# Nanobody design against Mini-ribonuclease 3

Target, Mini-ribonuclease 3 from Oscillospiraceae: MLEEIRKSFAGRFLKPSQYSALTLAYIGDCVYELYVRSYLIRQTDYKVNMLHKKATKFVCAKAQAEFYHKIEGMLTEEESAVFHRGRNTKSQPPKNANVSDYRIATGVEALIGYLYLKQEDSRLSQLMEYLFV

Starting nanobody, numbered sequentially along the chain: QVQLQESGGGLVQAGGSLRLSCAASGNIDLIKAMGWYRQAPGKEREFVAAINSAGLPVYADSVKGRFTISRDNAKNTVYLQMNSLKPEDTAVYYCASGFLDYWGQGTQVTVSS

Computed backbone of the complex, before any changes:
Amino acid sequence: MLEEIRKSFAGRFLKPSQYSALTLAYIGDCVYELYVRSYLIRQTDYKVNMLHKKATKFVCAKAQAEFYHKIEGMLTEEESAVFHRGRNTKSQPPKNANVSDYRIATGVEALIGYLYLKQEDSRLSQLMEYLFV
Amino acid sequence: QVQLQESGGGLVQAGGSLRLSCAASGNIDLIKAMGWYRQAPGKEREFVAAINSAGLPVYADSVKGRFTISRDNAKNTVYLQMNSLKPEDTAVYYCASGFLDYWGQGTQVTVSS
């Protein structure tokens, strides 16, 4: 499915390295959440309110920061650079958010968006497994 | 749908070693990464280590260099080799998978000084 979505817009994307970190995080947020929700519904037919509760536990900034801390040591130099571009982007976190978690979450989303646009679907899946443990 | 069974806990002196096992059964197709958490009395459950389906391990900082996680995909079993154990490693160790929905019953590890 991800490959077919990209094919629908073939020739219209910039090279992944040419996008700003916030643009990478923009698409990465969607890809990350699609991955989480797809995983949740393949296990059982939960009621929608339970799906929401479970998904929220994995898409919130704290969960994305915990995910990053698990995987940071296995990132390539290129991947780590993309993460840091996203984390170092100056942004205004929500009023009650942990600033460190919010910045790390932006870095995670930028990394996910980068891997998506690079068509690194196998690498993306290998990293995403650590959300499920 | 998935059952996780831990074994290998016990009492050991500081500096000693233990090896924990976690055997998975049931709908094993639902299992990708498997991992270990631990909970000491009066403390929150904390991440220890995990290993993905490709065999790539990750570790909490507190255990790096002392603990080694591995898996045998043919047996659907994950192992935690714990070396140079310290009293602060004393906890109930839990095997986990599946959005943390599948947990073992836990195995006690006690490290005496």
């Amino acid at each position: 499915m991800l490959e077919e979505i990209r094919k629908s817009f073939a020739g219209r994307f910039l090279k992944p390295s040419q996008y700003s970190a916030l643009t990478l995080a923009y698409i990465g947020d969607c890809v990350y959440e699609l991955y989480v929700r797809s995983y949740l519904i393949r296990q059982t037919d939960y009621k929608v309110n339970m799906l929401h509760k479970k998904a929220t536990k994995f898409v919130c900034a704290k969960a994305q920061a915990e995910f990053y801390h698990k995987i940071e040591g296995m990132l390539t130099e290129e991947e780590s650079a993309v993460f840091h571009r996203g984390r170092n982007t100056k942004s205004q976190p929500p009023k009650n958010a942990n600033v460190s978690d919010y910045r790390i979450a932006t870095g995670v989303e930028a990394l996910i968006g980068y891997l998506y646009l690079k068509q690194e679907d196998s690498r993306l899946s290998q990293l995403m497994e650590y959300l499920f443990v | 749908q998935v059952q996780l069974q831990e074994s290998g806990g016990g009492l050991v002196q500081a500096g000693g070693s233990l090896r924990l096992s976690c055997a998975a059964s049931g709908n094993i197709d639902l299992i990708k990464a498997m991992g270990w958490y631990r909970q000491a009395p009066g403390k929150e459950r904390e991440f220890v280590a995990a290993i993905n389906s490709a065999g790539l391990p990750v570790y909490a900082d507190s255990v790096k260099g002392r603990f080694t996680i591995s898996r045998d995909n043919a047996k659907n079993t994950v192992y935690l080799q714990m070396n140079s154990l310290k009293p602060e490693d004393t906890a109930v160790y839990y095997c986990a998978s599946g959005f943390l929905d599948y947990w073992g019953q836990g195995t006690q590890v006690t490290v005496s000084s």

All structures and outcomes here are computed, and none has been confirmed by experiment.

## 1. S53T/L100F

In the binder, CDR2 Ser53 hydrogen-bonds to target Glu129, and CDR3 Leu100 touches target Val133. Predicted binding is essentially unchanged, so the starting design remains the template. Thr53 retains a hydroxyl and the hydrogen bonds, while Phe100 finds no steady partner.

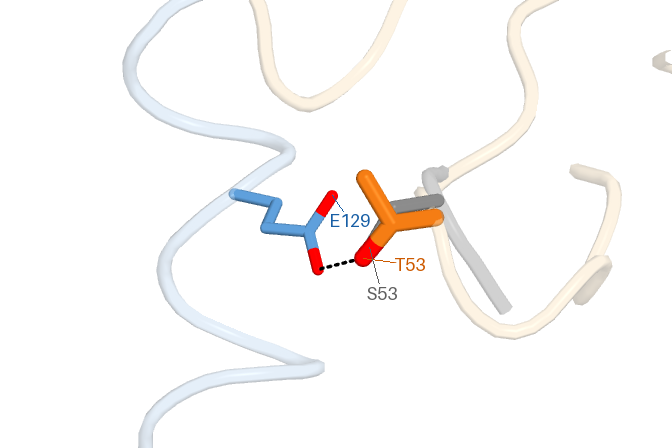
S53T beside target Glu129, with the old side chain gray, the new one orange and target residues blue. Throughout, dashed lines are the polar contacts of just the one model drawn; the text counts only contacts that most of the models share.

## 2. N52T/V58I

CDR2 Asn52 hydrogen-bonds to target Gln126 and Tyr130; Val58 lies against target Lys70 and Tyr130. The mutant is a poorer predicted binder. Ile58 keeps valine's contacts, but Thr52 loses the hydrogen bonds, perhaps through its shorter reach.

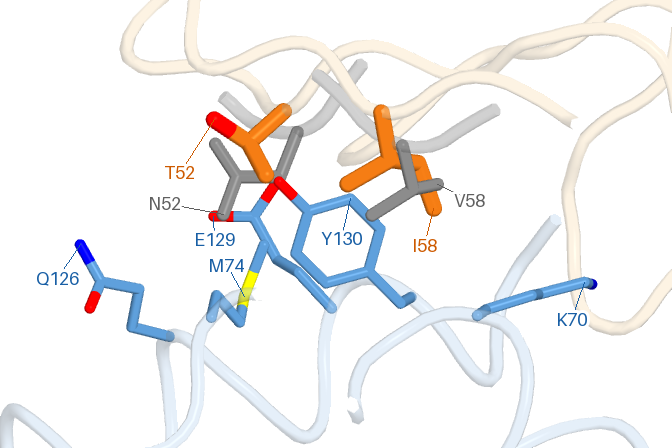
N52T/V58I among target Lys70, Gln126, Glu129 and Tyr130.

## 3. A33K/N52T

CDR1 Ala33 nestles against target Glu129 and Val133, its backbone bonding to Glu129, while Asn52 bonds to target Gln126 and Tyr130. The modelled interface deteriorates sharply. No reliable binding arrangement emerges; lysine may overfill alanine's space, compounding the change at 52.

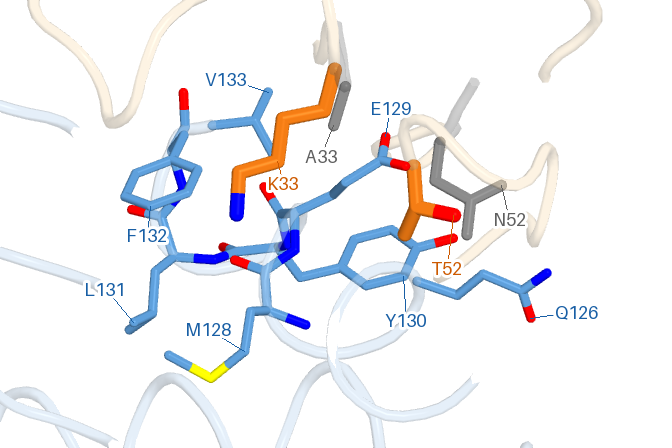
A33K/N52T overlaid on the template's pose, near target Glu129, Tyr130 and Val133.

## 4. A33K/A54Q

Ala33, against target Glu129 and Val133, now changes alongside CDR2 Ala54, which grazes target Gln126. The predicted loss is large, and placement is again uncertain. Lys33, shared with the previous mutant, is the likelier cause, though it is never tested alone.

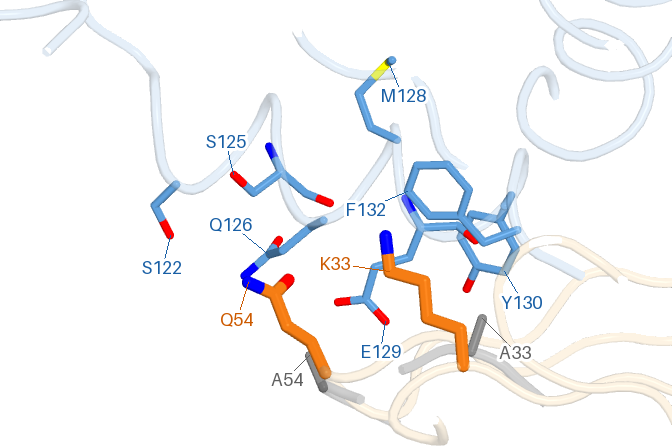
A33K/A54Q overlaid on the template's pose, near target Gln126 and Glu129.

## 5. K32R

CDR1 Lys32 rests against target Glu129. The modelled interface holds level. Arginine keeps both the positive charge and the contact, apparently adding nothing.

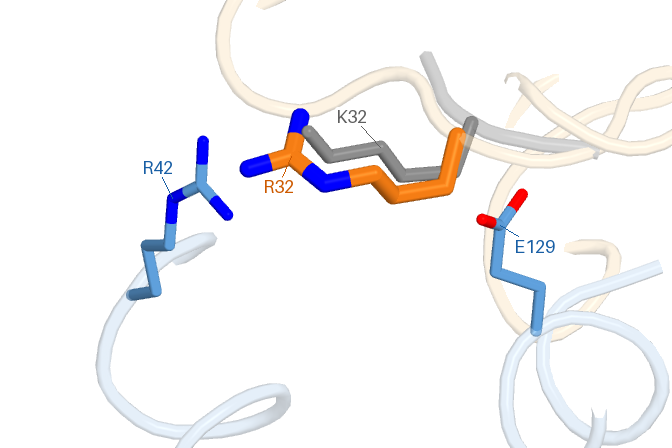
K32R near target Arg42 and Glu129.

## 6. L56F/P57I

In CDR2, Leu56 makes a backbone hydrogen bond to target Tyr130, and Pro57 brushes target Met74 and Tyr130. The pair is predicted to diminish binding. Phe56 keeps the bond and reaches Met74, so contacts do not explain the loss; proline may help shape the loop.

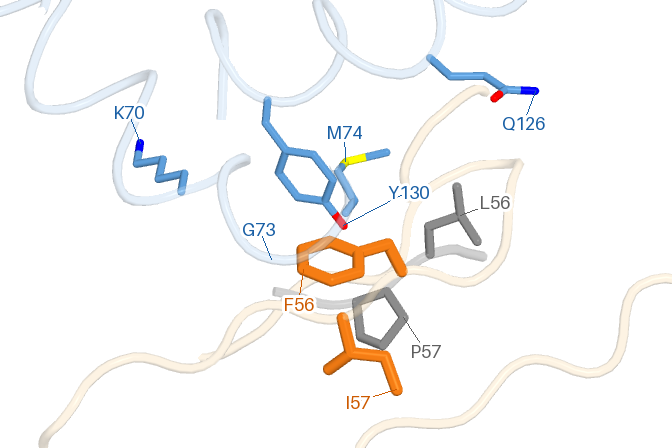
L56F/P57I near target Met74 and Tyr130.

## 7. A50W/N52D

CDR2 Ala50 sits against target Tyr130 and Val133, near Asn52 and its bonds to target Gln126 and Tyr130. The mutant is a much poorer predicted binder. Its placement is unresolved: tryptophan may be too bulky, and aspartate may repel target Glu129.

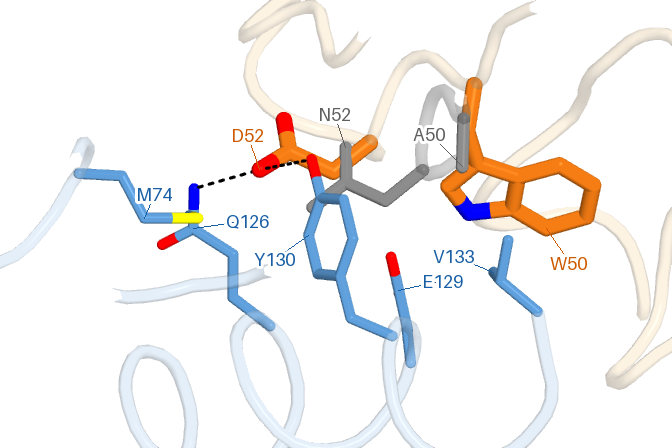
A50W/N52D among target Gln126, Glu129, Tyr130 and Val133.

## 8. K32L

The binder's Lys32 contacts only target Glu129. The modelled interface improves, and this mutant becomes the template. Leu32 also reaches target Tyr39 and Phe132, whose rings probably suit a nonpolar neighbour better than a charged one. Binder Asn52 loses its backbone bond to target Tyr130.

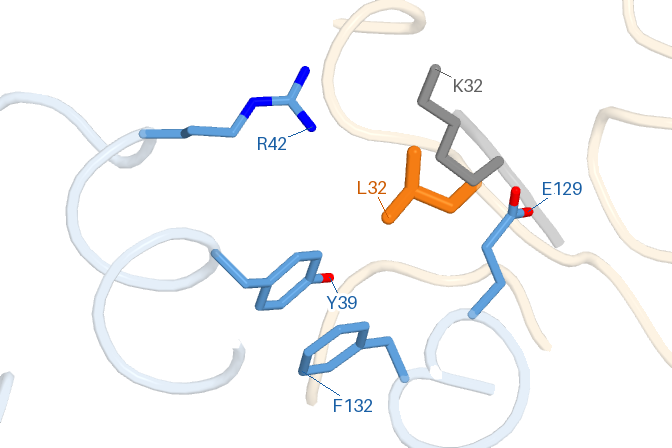
K32L among target Tyr39, Glu129 and Phe132.

## 9. G98Y

CDR3 Gly98 now only skims target Tyr39, Phe132 and Val133. The substitution brings a large predicted loss. Tyr98 meets target Glu129 and the binder shifts, losing CDR1 contacts with target Tyr39, Arg42 and Gln43. The ring probably cannot fit the previous arrangement.

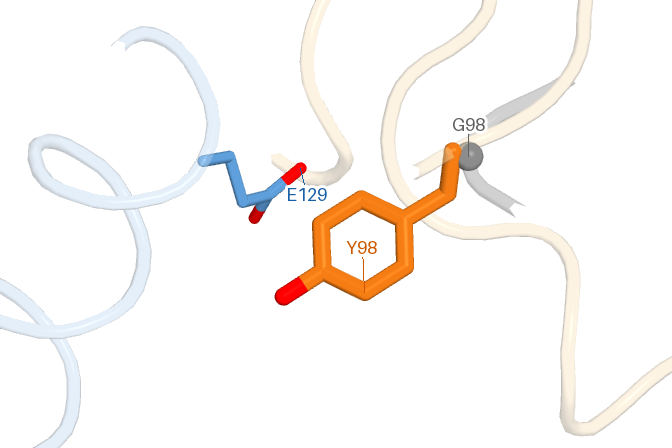
G98Y beside target Glu129, with the old binder overlaid on the new pose.

## 10. L100R

In this template, Leu100 touches target Lys54. Predicted binding stays about the same. Arg100 forms a salt bridge with target Glu66 and touches Val133, but repulsion from nearby target Lys70 may cancel the benefit.

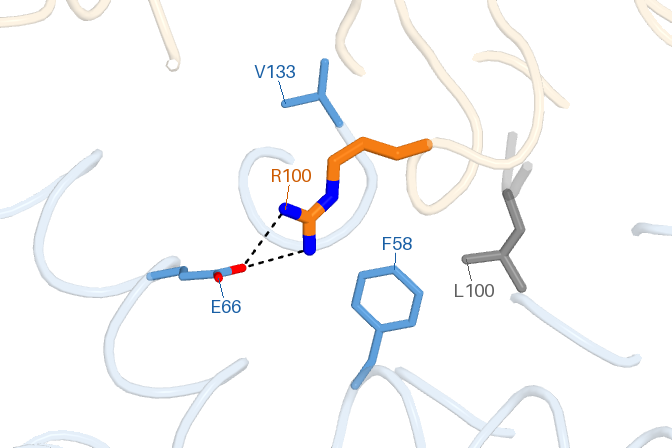
L100R near target Phe58, Glu66 and Val133, with the old binder overlaid on the new pose.

## 11. P57K/D101N

Pro57 lightly touches target Tyr130, and CDR3 Asp101 forms a salt bridge with target Lys54. The modelled interface deteriorates. Lys57 stays peripheral, and neutral Asn101 cannot keep the bridge. Losing the charge pair, the proline or both could be responsible.

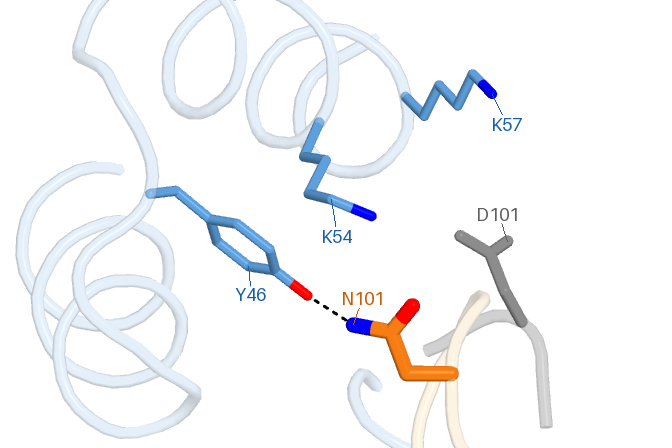
D101N near target Tyr46, Lys54 and Lys57.

## 12. A96K/G98S

In CDR3, Ala96 grazes target Val133, and Gly98 skims target Tyr39, Phe132 and Val133. Together the substitutions are predicted to boost binding, giving a new template.

Lys96 lies along Val133 and hydrogen-bonds to Phe132's backbone. Ser98 contacts Phe132, and the backbones of Ser98 and Leu100 bond to Tyr39. These additions seem to outweigh lost contacts from Leu32 to Tyr39 and Ala50 to Val133, though neither substitution can be credited alone.

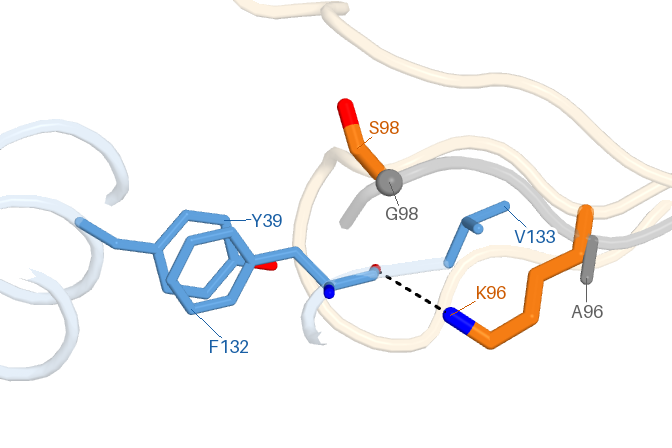
A96K/G98S against target Tyr39, Phe132 and Val133.

## 13. D29Y/V58F

CDR1 Asp29 has a backbone hydrogen bond with target Arg42; Val58 contacts target Lys70, Met74 and Tyr130. The mutant is a far poorer predicted binder. Tyr29 loses the bond, and Phe58 keeps only Lys70. Framework Tyr37 loses its bonds to target Lys70 and Val133, and framework Phe47 leaves Lys70, suggesting that the added bulk pries this area apart.

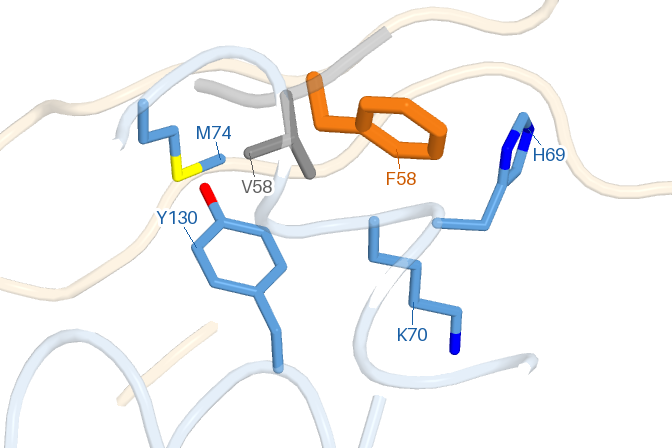
V58F near target Lys70, Met74 and Tyr130.

## 14. L56F/L100V

Leu56 touches target Met74 and bonds to Tyr130; Leu100 bonds to target Tyr39 and touches Gln43 and Thr44. The modelled interface is comparable. Phe56 preserves leucine's contacts, and Val100's backbone bonds to Tyr39 and Gln43. This tolerance hints that removing proline caused the loss in mutant 6.

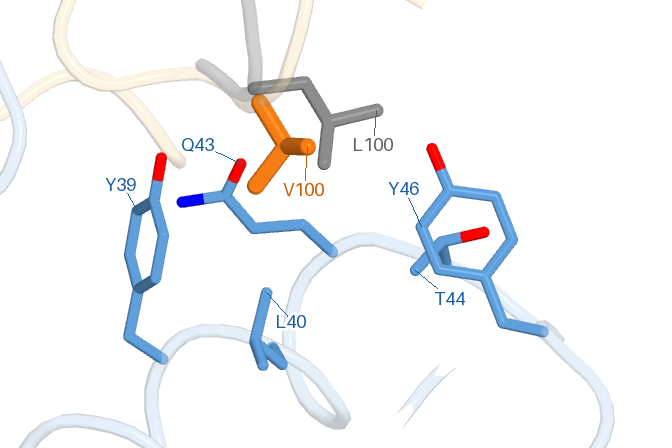
L100V near target Tyr39, Gln43 and Thr44.

## 15. A50Q/L100V

Ala50 rests on target Tyr130, while Leu100 engages target Tyr39, Gln43 and Thr44. Predicted binding diminishes greatly. The binder has no dependable placement. Since Val100 was tolerated in mutant 14, glutamine probably crowds position 50, as tryptophan may have.

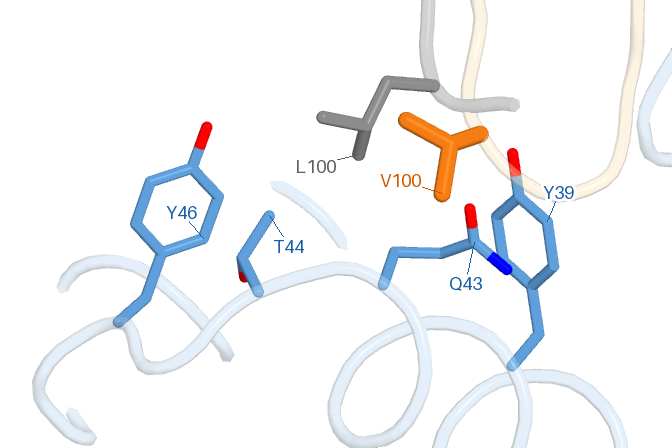
L100V overlaid on the template's pose, near target Tyr39, Gln43 and Thr44.

## 16. D29T/L32N

Asp29 bonds through its backbone to target Arg42, and Leu32 now touches only target Glu129. There is no clear predicted gain or loss. Thr29 makes no lasting contact, while Asn32 still meets Glu129. Leucine may matter less once its aromatic contacts are gone.

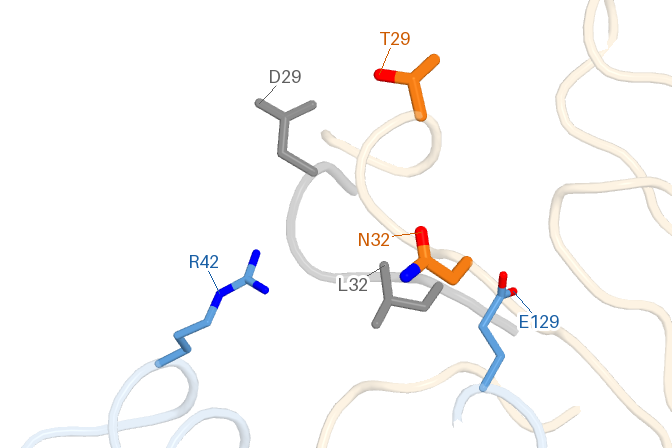
D29T/L32N near target Arg42 and Glu129.

## 17. A54V/F99I

Ala54 just brushes target Gln126, and CDR3 Phe99 lies against target Gln43. The mutant is a better predicted binder and becomes the template.

Val54 makes fuller contact with Gln126, whereas Ile99 only skims target Tyr39 and Gln43. Elsewhere, Leu30's backbone bonds to target Arg42, Ala50 regains Val133, and Leu100 settles against Tyr39. Valine may fill a gap while isoleucine lets CDR3 sit closer, but their effects are not separated.

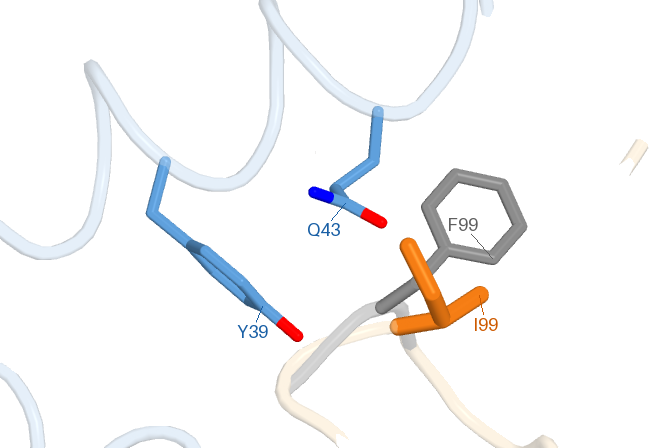
F99I near target Tyr39 and Gln43.

## 18. L30D/I51L

CDR1 Leu30 lies along target Arg42 and bonds to it through the backbone; CDR2 Ile51 grazes target Tyr130. The result is a predicted loss. Leu51 stays marginal, and Asp30 scarcely meets Arg42 despite their opposite charges. Asp29 loses its bond to Arg42, Ala33 its bond to target Glu129, and Leu32 its Glu129 contact, suggesting that Leu30 helps seat CDR1.

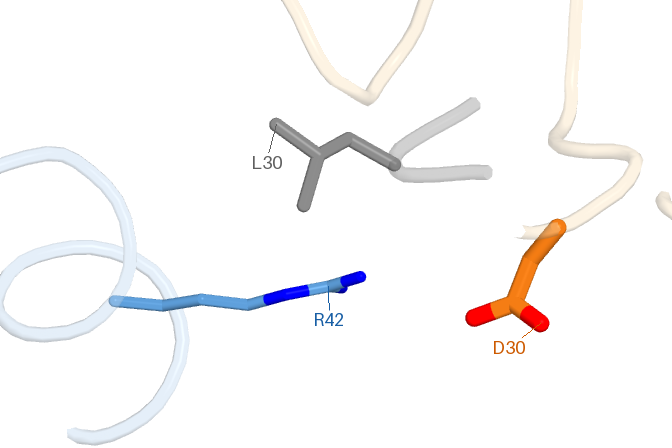
L30D beside target Arg42, with the old binder overlaid on the new pose.

## The final design

Mutant 17, carrying K32L/A54V/A96K/G98S/F99I, is the best overall. It is a far better predicted binder than the start, with a confidently modelled interface.

Final sequence: QVQLQESGGGLVQAGGSLRLSCAASGNIDLILAMGWYRQAPGKEREFVAAINSVGLPVYADSVKGRFTISRDNAKNTVYLQMNSLKPEDTAVYYCKSSILDYWGQGTQVTVSS

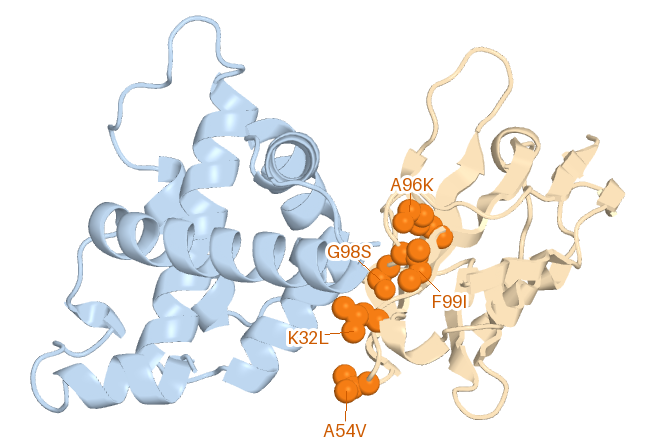
The final complex, with the target pale blue, the binder pale orange and side chains that differ from the start as orange spheres.

## What this target wants

The predictions favor a close fit around the target's C-terminal stretch, Gln126 to Val133. Binder positions 33 and 50 appear to need small side chains such as alanine. Asn52 and a hydroxyl at 53 supply hydrogen bonds, with valine at 54 against Gln126. Val58 and framework Tyr37 and Phe47 cover the area around target Lys70.

On the target's Tyr39 side, the favored design has Leu30 along Arg42, Lys96 with a small Ser98 by Val133 and Phe132, isoleucine at 99, and an acidic residue at 101 facing Lys54. Leucine at 32 brings a predicted gain when it reaches the target's aromatic rings. Position 100 tolerates varied side chains, and 56 accepts leucine or phenylalanine.

The predictions argue against large residues at 33, 50 and 98, an aromatic at 58, aspartate at 30, and replacing Asn52 or Pro57, although only the warning at 98 rests on a single substitution. Opposite charges alone do not ensure a predicted gain; fit and preserved hydrogen bonds seem to matter more.